Fitting a nanobody to the helices of a DNA-binding protein

A surface that mixes oily and charged side chains poses a double problem: a binder must cover the hydrophobic parts closely while leaving each charge either a partner or access to water. The target here, a sigma factor-like helix-turn-helix DNA-binding protein from Eubacteriales, presents such a surface, with leucines and a tyrosine lying among acidic and basic residues.

Target sequence: MSQTLEQEVMERLPLWENIESGALLYALKQLDERERYVFLARVLDKRPFDVIGVQLGLSYKGAAAVYYRAIRKLKKSIEGVNGYDI

Starting nanobody: QVQLQESGGGLVQAGGSLRLSCAVSGITVSTAMMYWYRQAPGKQRELVAIITSAGFTIYADSAKGRFTISRDNTKNTVYLQMDNLKPEDTAVYYCNAFLAGRSYWGQGTQVTVSS

Predicted complex (target, then binder):
Amino acid sequence: MSQTLEQEVMERLPLWENIESGALLYALKQLDERERYVFLARVLDKRPFDVIGVQLGLSYKGAAAVYYRAIRKLKKSIEGVNGYDI
Amino acid sequence: QVQLQESGGGLVQAGGSLRLSCAVSGITVSTAMMYWYRQAPGKQRELVAIITSAGFTIYADSAKGRFTISRDNTKNTVYLQMDNLKPEDTAVYYCNAFLAGRSYWGQGTQVTVSS
Repeated sequence: MSQTLEQEVMERLPLWENIESGALLYALKQLDERERYVFLARVLDKRPFDVIGVQLGLSYKGAAAVYYRAIRKLKKSIEGVNGYDI
Repeated sequence: QVQLQESGGGLVQAGGSLRLSCAVSGITVSTAMMYWYRQAPGKQRELVAIITSAGFTIYADSAKGRFTISRDNTKNTVYLQMDNLKPEDTAVYYCNAFLAGRSYWGQGTQVTVSS
């Protein structure tokens, strides 16, 4: 998974200081529960993928795959013109 | 056996406050992602607040500035302090935990805000 894609998503979502924004919560609604968990654990709680993998019964690669799938979905959410339903 | 039990709901006038509690057994709240959701009649359940295992908090726009999610790890309990309540906050409020690939739900507590 490209670091460019991850960076693009992070530039468009609220930063950690902006996690109080409802825009972040809206974007997080687009993820399934596992994807949301991995995204928040990685980004906010700063847990490495091997730790996340143990917590979810996944390998390092499995946890990373879930994370980058979440990143792709979040990118799609920000590329939308407007009007994602709540 | 994992159990989540919400309490603290009730009837309150607009502008008032309530504190919801979610007592948890069977898992340690500090190892889970903990959530508050609410569902008003005829509407989809909506995410209100998150507290991560490390303690970072996230709020929906409708809750920001009025609601505070917190956690007491010694009591294994999550709270939602709701201030300046409005009639549109009327809903059943649900506590939710996600841990080890599984989601656990409480039965909900009714919050009713009268004008």

Numbering runs sequentially along each chain, not by an antibody scheme. All structures and binding changes described here are a model's predictions, not measurements. Each round mutates the best design so far and is compared with it.

The nanobody starts with its CDR2 loop lying across the target's leucines and hydrogen-bonding to target Asp45. CDR1 meets target Arg36, Tyr37, Leu40 and Ala41, while CDR3 reaches target Glu33, Arg34 and Tyr37.

Round 1 combines Thr31Asp in CDR1 with Phe56His in CDR2. Thr31 only grazes target Tyr37, and Phe56 rests against target Leu44. Predicted binding is improved, and both mutations are carried forward. Asp31 makes no steady contact, while His56 keeps the Leu44 contact and adds a hydrogen bond to target Asp45. A polar ring plausibly suits this border between a leucine and an acid, although the paired change prevents firm credit.

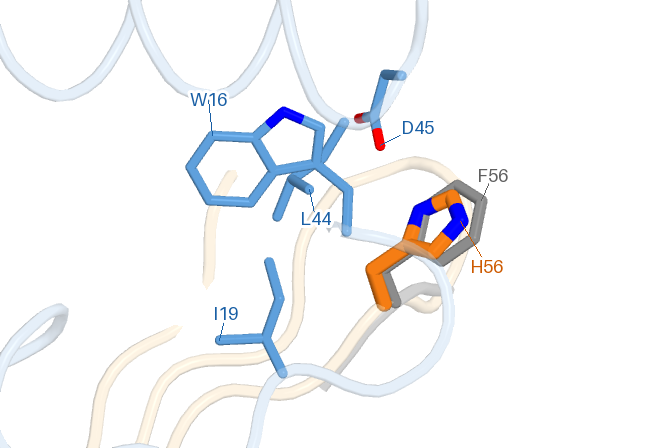
Phe56His near target Leu44 and Asp45, with the old side chain gray, the new one orange and target residues blue. The close-ups each come from a single predicted structure, whose polar contacts are dashed; the description keeps to bonds found in a majority of the models.

Round 2 tries Ile50Tyr and Phe98Trp. Ile50, in CDR2, touches target Leu25 and Leu40; Phe98, in CDR3, lies against target Glu33 and Tyr37. The variant scores far below the best design so far. The model cannot place it confidently, so there are no new contacts to read, but either larger side chain could crowd the interface.

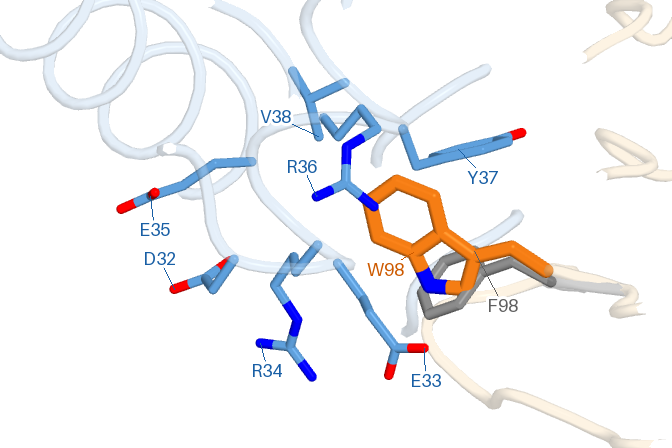
Phe98Trp overlaid on the earlier pose, beside target Glu33, Arg34 and Tyr37.

In round 3, Thr52Ile replaces a CDR2 residue that hydrogen-bonds to target Asp45, and Phe98Leu replaces the ring on target Glu33 and Tyr37. Predicted binding is greatly reduced, with no reliable pose. Isoleucine lacks threonine's hydroxyl and leucine lacks a flat aromatic face; either loss could matter.

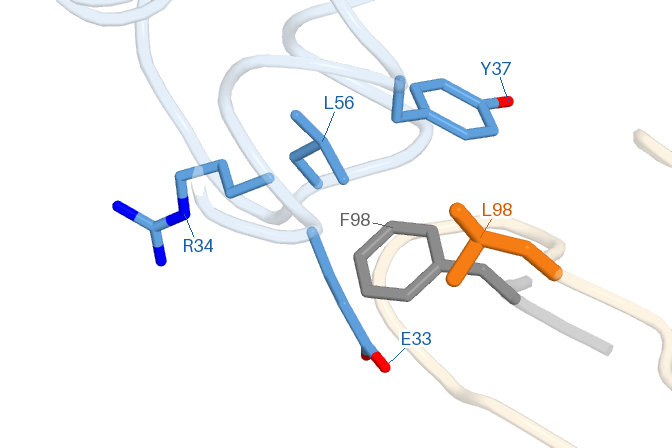
Phe98Leu with target Glu33, Arg34, Tyr37 and Leu56.

Round 4 pairs Ile58Arg with Ala100Leu. Ile58, in CDR2, sits among target Leu24, Leu25 and Leu44, whereas Ala100, in CDR3, just brushes target Gln55 and Leu56. This design scores well below the best so far and has no dependable pose. Burying a charge among leucines is a likely cost, though Leu100 may contribute.

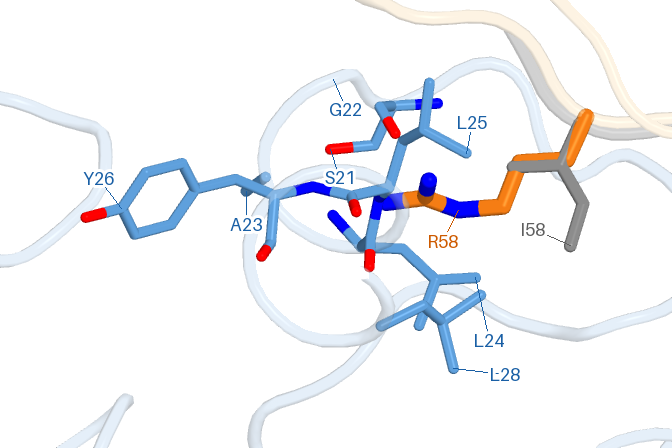
Ile58Arg superimposed on the earlier pose, near target Leu24, Leu25 and Leu28.

Round 5 makes Ile50Leu and Ala54Val in CDR2. Ile50 spans target Leu25 and Leu40, and Ala54 touches target Asp45 and bonds to it through the backbone. Predicted binding is reduced. Leu50 reaches only Leu40, and Val54 still touches Asp45 but loses the hydrogen bond. Binder His56 also loses its bond to Asp45, and binder Met33 leaves target Ala41. Binder Thr52 and Ser53 gain contacts with Asp45, apparently too little to compensate for the altered fit.

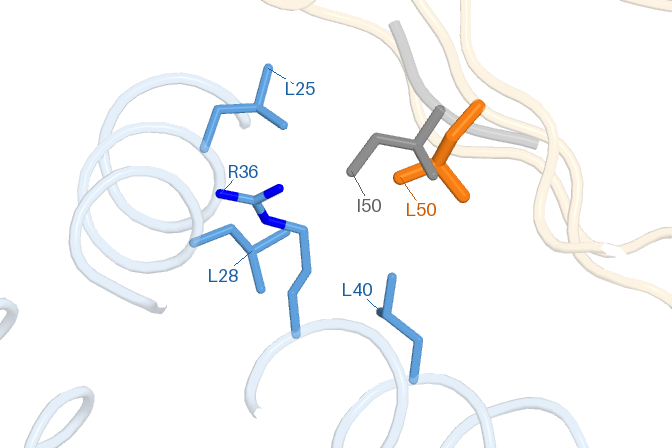
Ile50Leu with target Leu25, Leu28, Arg36 and Leu40.

Round 6 introduces Thr52Tyr and Asn96His. Thr52 bonds to target Asp45, while Asn96, in CDR3, scarcely meets target Glu33. Predicted binding is sharply reduced, and the pose is uncertain. Tyrosine keeps a hydroxyl but holds it much farther from the backbone, so it may be unable to stand in for threonine.

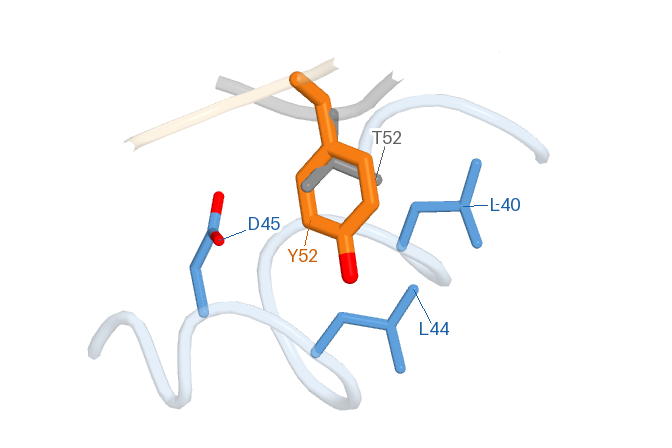
Thr52Tyr beside target Leu40, Leu44 and Asp45.

Round 7 tests Ala54His, next to target Asp45, with Phe98Met, on target Glu33 and Tyr37. The pair scores far below the best design so far and cannot be placed with confidence. Histidine may be too bulky for the turn around Asp45, or flexible methionine may substitute poorly for a rigid ring.

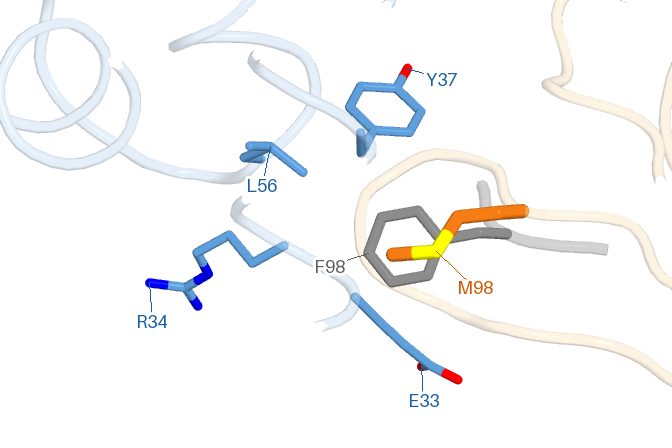
Phe98Met among target Glu33, Arg34, Tyr37 and Leu56.

Round 8 brings Tyr35Arg and Ile58Val. Tyr35, in CDR1, leans on target Arg36, and Ile58 touches target Leu24, Leu25 and Leu44. Predicted binding is much reduced, and no trustworthy pose emerges. Arg35 would set one positive charge against another, while the shorter valine could leave a gap among the leucines.

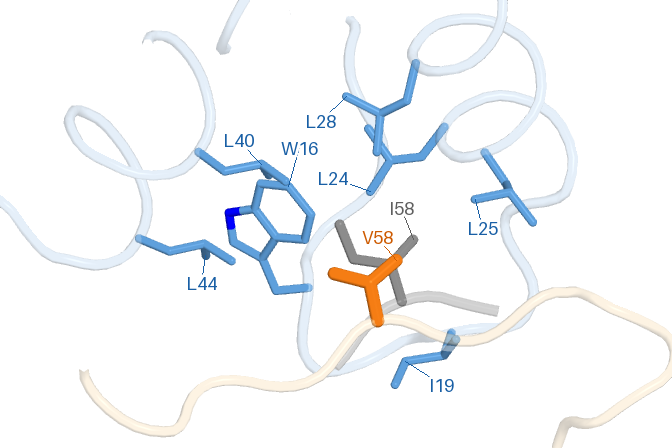
Ile58Val surrounded by target Leu24, Leu25, Leu28, Leu40 and Leu44.

Round 9 alters CDR3 with Ala100Arg and Ser103His. Ala100 is in faint contact with target Gln55 and Leu56, and Ser103 hydrogen-bonds to target Glu33. The design scores far below the best so far. Without a reliable pose the cause is unclear, though both new side chains need considerably more room.

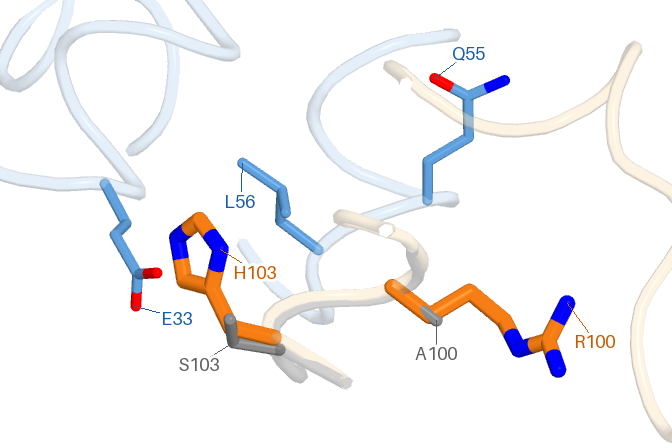
Ala100Arg and Ser103His laid onto the earlier pose, with target Glu33, Gln55 and Leu56.

In round 10, Tyr35Arg accompanies Ser103Asp, changing the partners of target Arg36 and Glu33 respectively. Predicted binding is again heavily reduced, with the placement unresolved. Each mutation puts a like charge near its target neighbor, so repulsion is a reasonable explanation.

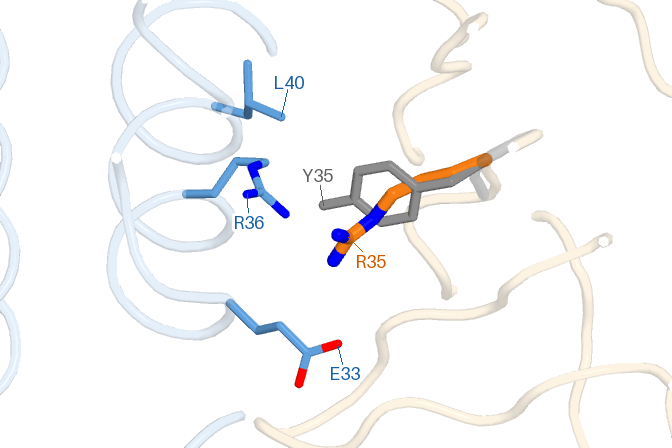
Tyr35Arg overlaid on the earlier pose, near target Glu33, Arg36 and Leu40.

Round 11 tries His56Asn and Leu99Val. His56 touches target Leu44 and bonds to Asp45; Leu99, in CDR3, has no steady target contact. Predicted binding is essentially unchanged, and neither mutation is kept. Asn56 preserves both interactions and adds a hydrogen bond to the Leu44 backbone, Val99 stays out of contact, and binder Asp61 no longer rests against target Gly22. An amide seems able to do histidine's job here.

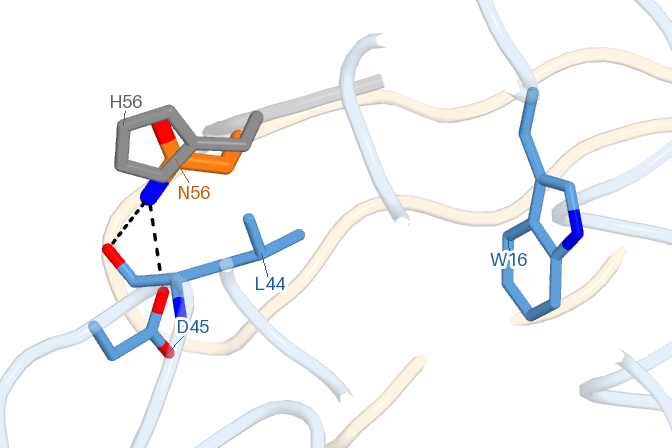
His56Asn with target Trp16, Leu44 and Asp45.

Round 12 combines Phe98Val and Gly101Leu in CDR3. Phe98 covers target Glu33 and Tyr37, while Gly101 barely reaches target Gln55 and Leu56. The result scores far below the best design so far. Val98 only skims Tyr37. Leu101 gains contact with target Arg34 and Leu56, and binder Thr52 with target Leu44, but these additions apparently cannot replace the ring. Losing glycine's flexibility may also hurt.

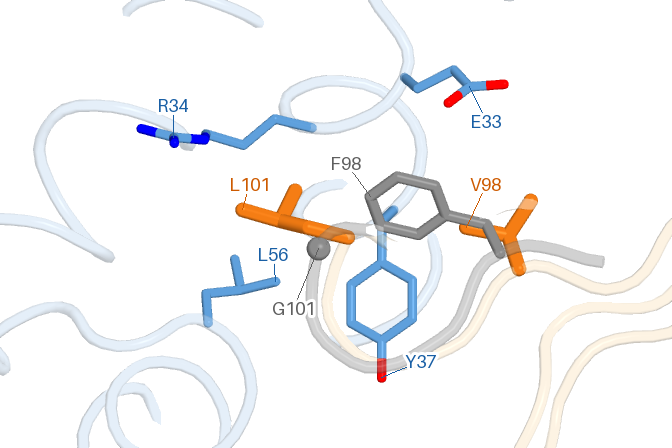
Phe98Val and Gly101Leu beside target Glu33, Arg34, Tyr37 and Leu56.

Round 13 makes Ile58Thr, among the target's leucines, and Phe98Leu, against target Glu33 and Tyr37. Predicted binding is strongly reduced, and the model settles on no convincing pose. Threonine brings a hydroxyl into an oily patch, which could compound the loss of the aromatic ring.

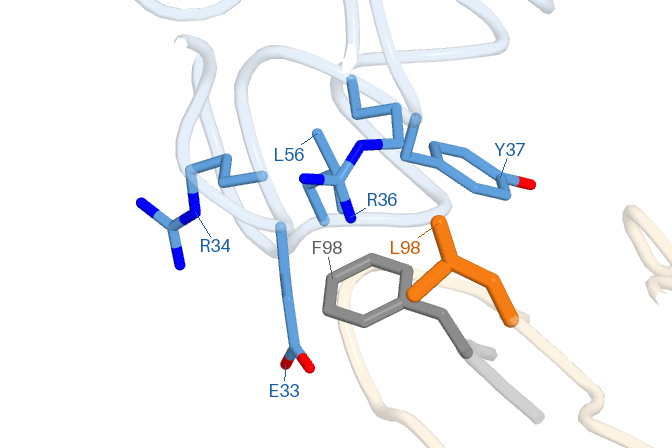
Phe98Leu near target Glu33, Arg36 and Tyr37.

Round 14 pairs Ile58Leu with Leu99Val. Ile58 touches target Leu24, Leu25 and Leu44, and Leu99 has no steady partner. The variant scores above the best design so far, and both mutations are carried forward. Leu58 meets the same three leucines, and Val99 remains uninvolved. Elsewhere, binder Tyr35 gains contact with target Leu40, binder Thr52 with target Leu44, and the binder's own Tyr37, in the framework, hydrogen-bonds to target Arg36. Leucine's different branching may let the whole face seat better. Val99 brought no evident gain in round 11, which points toward Leu58 without isolating it.

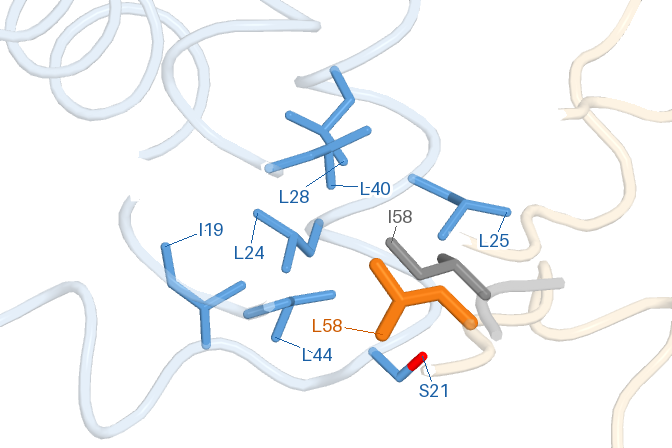
Ile58Leu among target Leu24, Leu25, Leu40 and Leu44.

Round 15 tests Ser53Tyr and His56Tyr in CDR2. Ser53 bonds through its backbone to target Asp45; His56 now bonds to both Asp45 and the backbone of target Leu44, whose side it also touches. Predicted binding is greatly reduced. Tyr53 lies against target Tyr37 and Arg47, and Tyr56 against Leu44, but all those hydrogen bonds vanish. Binder Tyr35 leaves target Leu40, and binder Tyr59 and Asp61 lose their bonds to target Ser21 and Gly22. Extra aromatic contact seems a poor trade for this polar network.

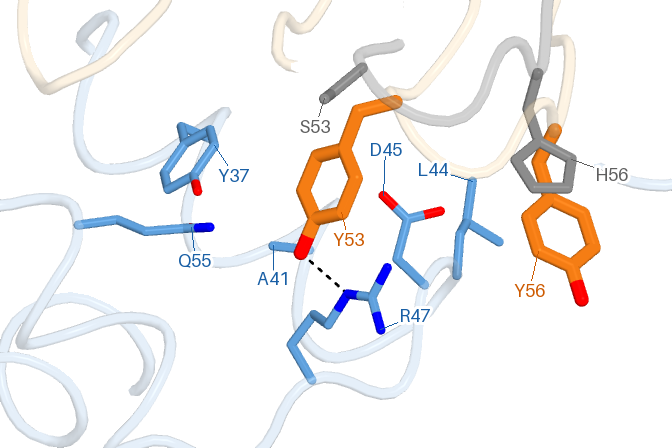
Ser53Tyr and His56Tyr with target Tyr37, Leu44, Asp45 and Arg47.

Round 16 introduces Phe98Asn and Ser103Phe. Phe98 now touches target Leu56 as well as Glu33 and Tyr37, and Ser103 bonds to Glu33. The design scores far below the best so far. Asn98 keeps Tyr37 and bonds to the Glu33 backbone but misses Leu56, while Phe103 merely rests on Glu33. Binder Ser53 gains a bond to target Asp45, and binder Tyr59 loses its bond to target Ser21. The ring and the small polar group probably serve better in their original places.

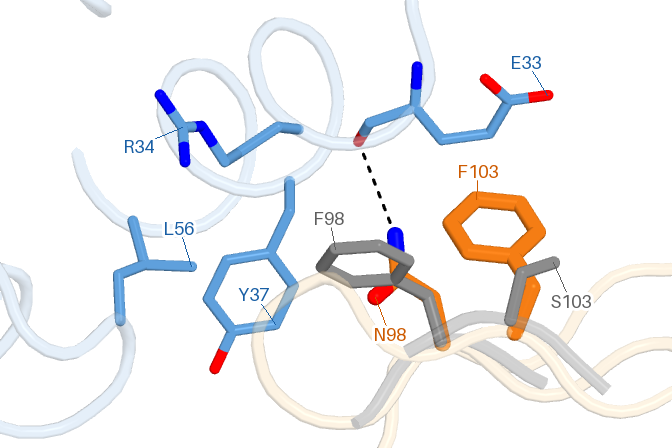
Phe98Asn and Ser103Phe near target Glu33, Arg34, Tyr37 and Leu56.

In round 17, Leu58Ile restores the original residue among the target's leucines, and Phe98Asp replaces the ring on target Glu33, Tyr37 and Leu56. Predicted binding is reduced. Ile58 keeps its leucine neighbors, but binder Tyr37 loses its bond to target Arg36. Asp98 gives up target Tyr37 and Leu56, stays against Glu33, where binder Ser103 also gains contact, and forms a salt bridge with Arg36. That bridge may partly offset the missing ring, since this loss is milder than the others involving position 98.

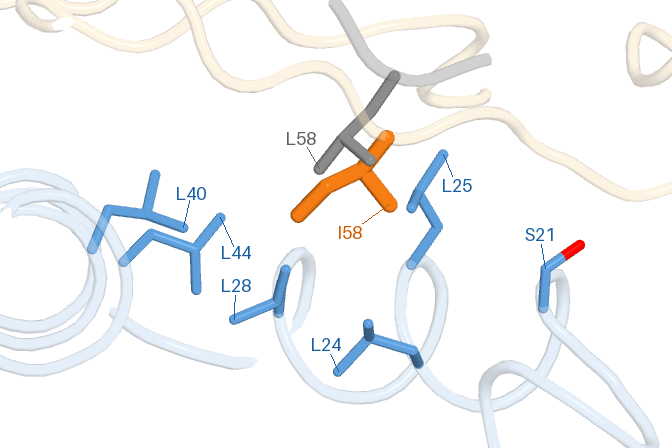
Leu58Ile with target Leu24, Leu25, Leu40 and Leu44.

Round 18 combines Phe98Trp, on target Glu33, Tyr37 and Leu56, with Ser103Val, at the hydrogen bond to Glu33. This variant scores far below the best design so far and yields no reliable pose. Valine's side chain cannot make that bond, and tryptophan may be too large despite being aromatic.

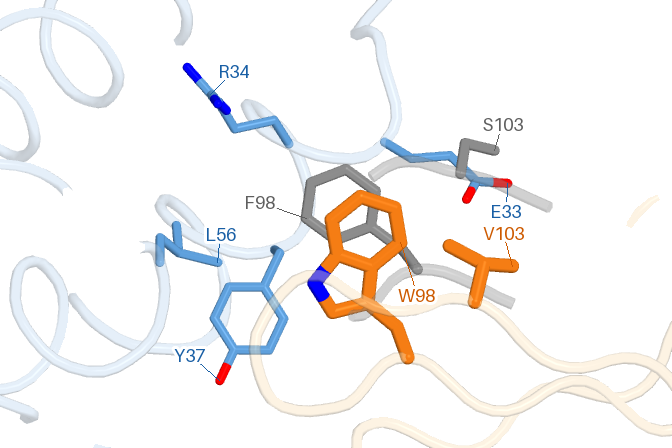
Phe98Trp and Ser103Val beside target Glu33, Arg34, Tyr37 and Leu56.

Round 19 tries His56Tyr and Leu58Ile. His56 bonds to target Leu44 and Asp45, and Leu58 sits against target Leu24, Leu25 and Leu44. Predicted binding is sharply reduced. Tyr56 touches Leu44 without either hydrogen bond, and although Ile58 keeps its neighbors, the three contacts gained in round 14 disappear. Both mutations may contribute, with tyrosine seemingly too long to bond as histidine does.

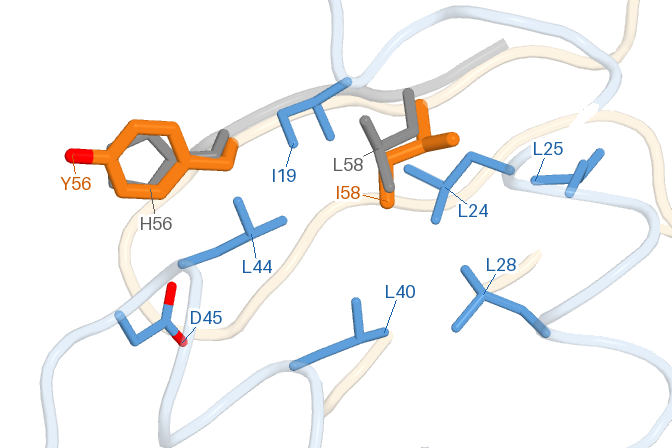
Leu58Ile and His56Tyr with target Leu24, Leu25, Leu44 and Asp45.

The best design overall comes from round 14 and carries Thr31Asp, Phe56His, Ile58Leu and Leu99Val. Its predicted binding is greatly improved over the start, although the modelled interface is only moderately confident.

Final nanobody: QVQLQESGGGLVQAGGSLRLSCAVSGITVSDAMMYWYRQAPGKQRELVAIITSAGHTLYADSAKGRFTISRDNTKNTVYLQMDNLKPEDTAVYYCNAFVAGRSYWGQGTQVTVSS

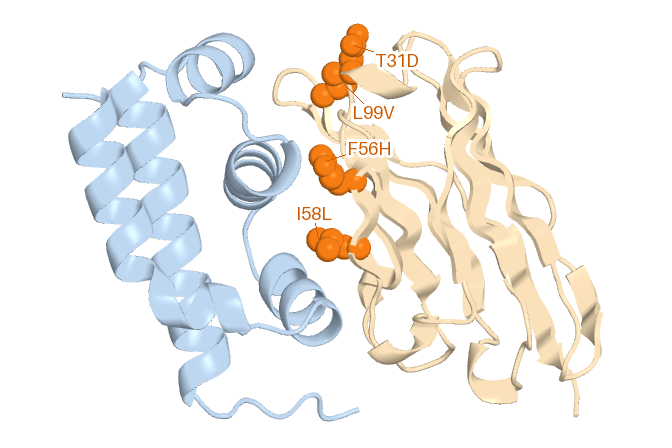
The whole final complex, with the target pale blue, the binder pale orange and side chains that differ from the start as orange spheres.

Because mutations came in pairs, the preferences at single positions are inferences. The predictions favor closely fitted aliphatic side chains over the target's leucines, namely isoleucine at binder position 50 and leucine at 58. Around target Asp45 they favor a compact hydrogen-bonding loop of Thr52, Ser53 and Ala54, with histidine or asparagine at 56. Binder Met33 covers target Tyr37, Leu40 and Ala41, binder Tyr35 and Tyr37 attend target Arg36, and CDR3 does best with Phe98 against target Tyr37 and a small hydroxyl at 103 for target Glu33. They disfavor charged or polar groups among the leucines, new like charges facing Arg36 or Glu33, replacements for Phe98, and added bulk that displaces hydrogen bonds.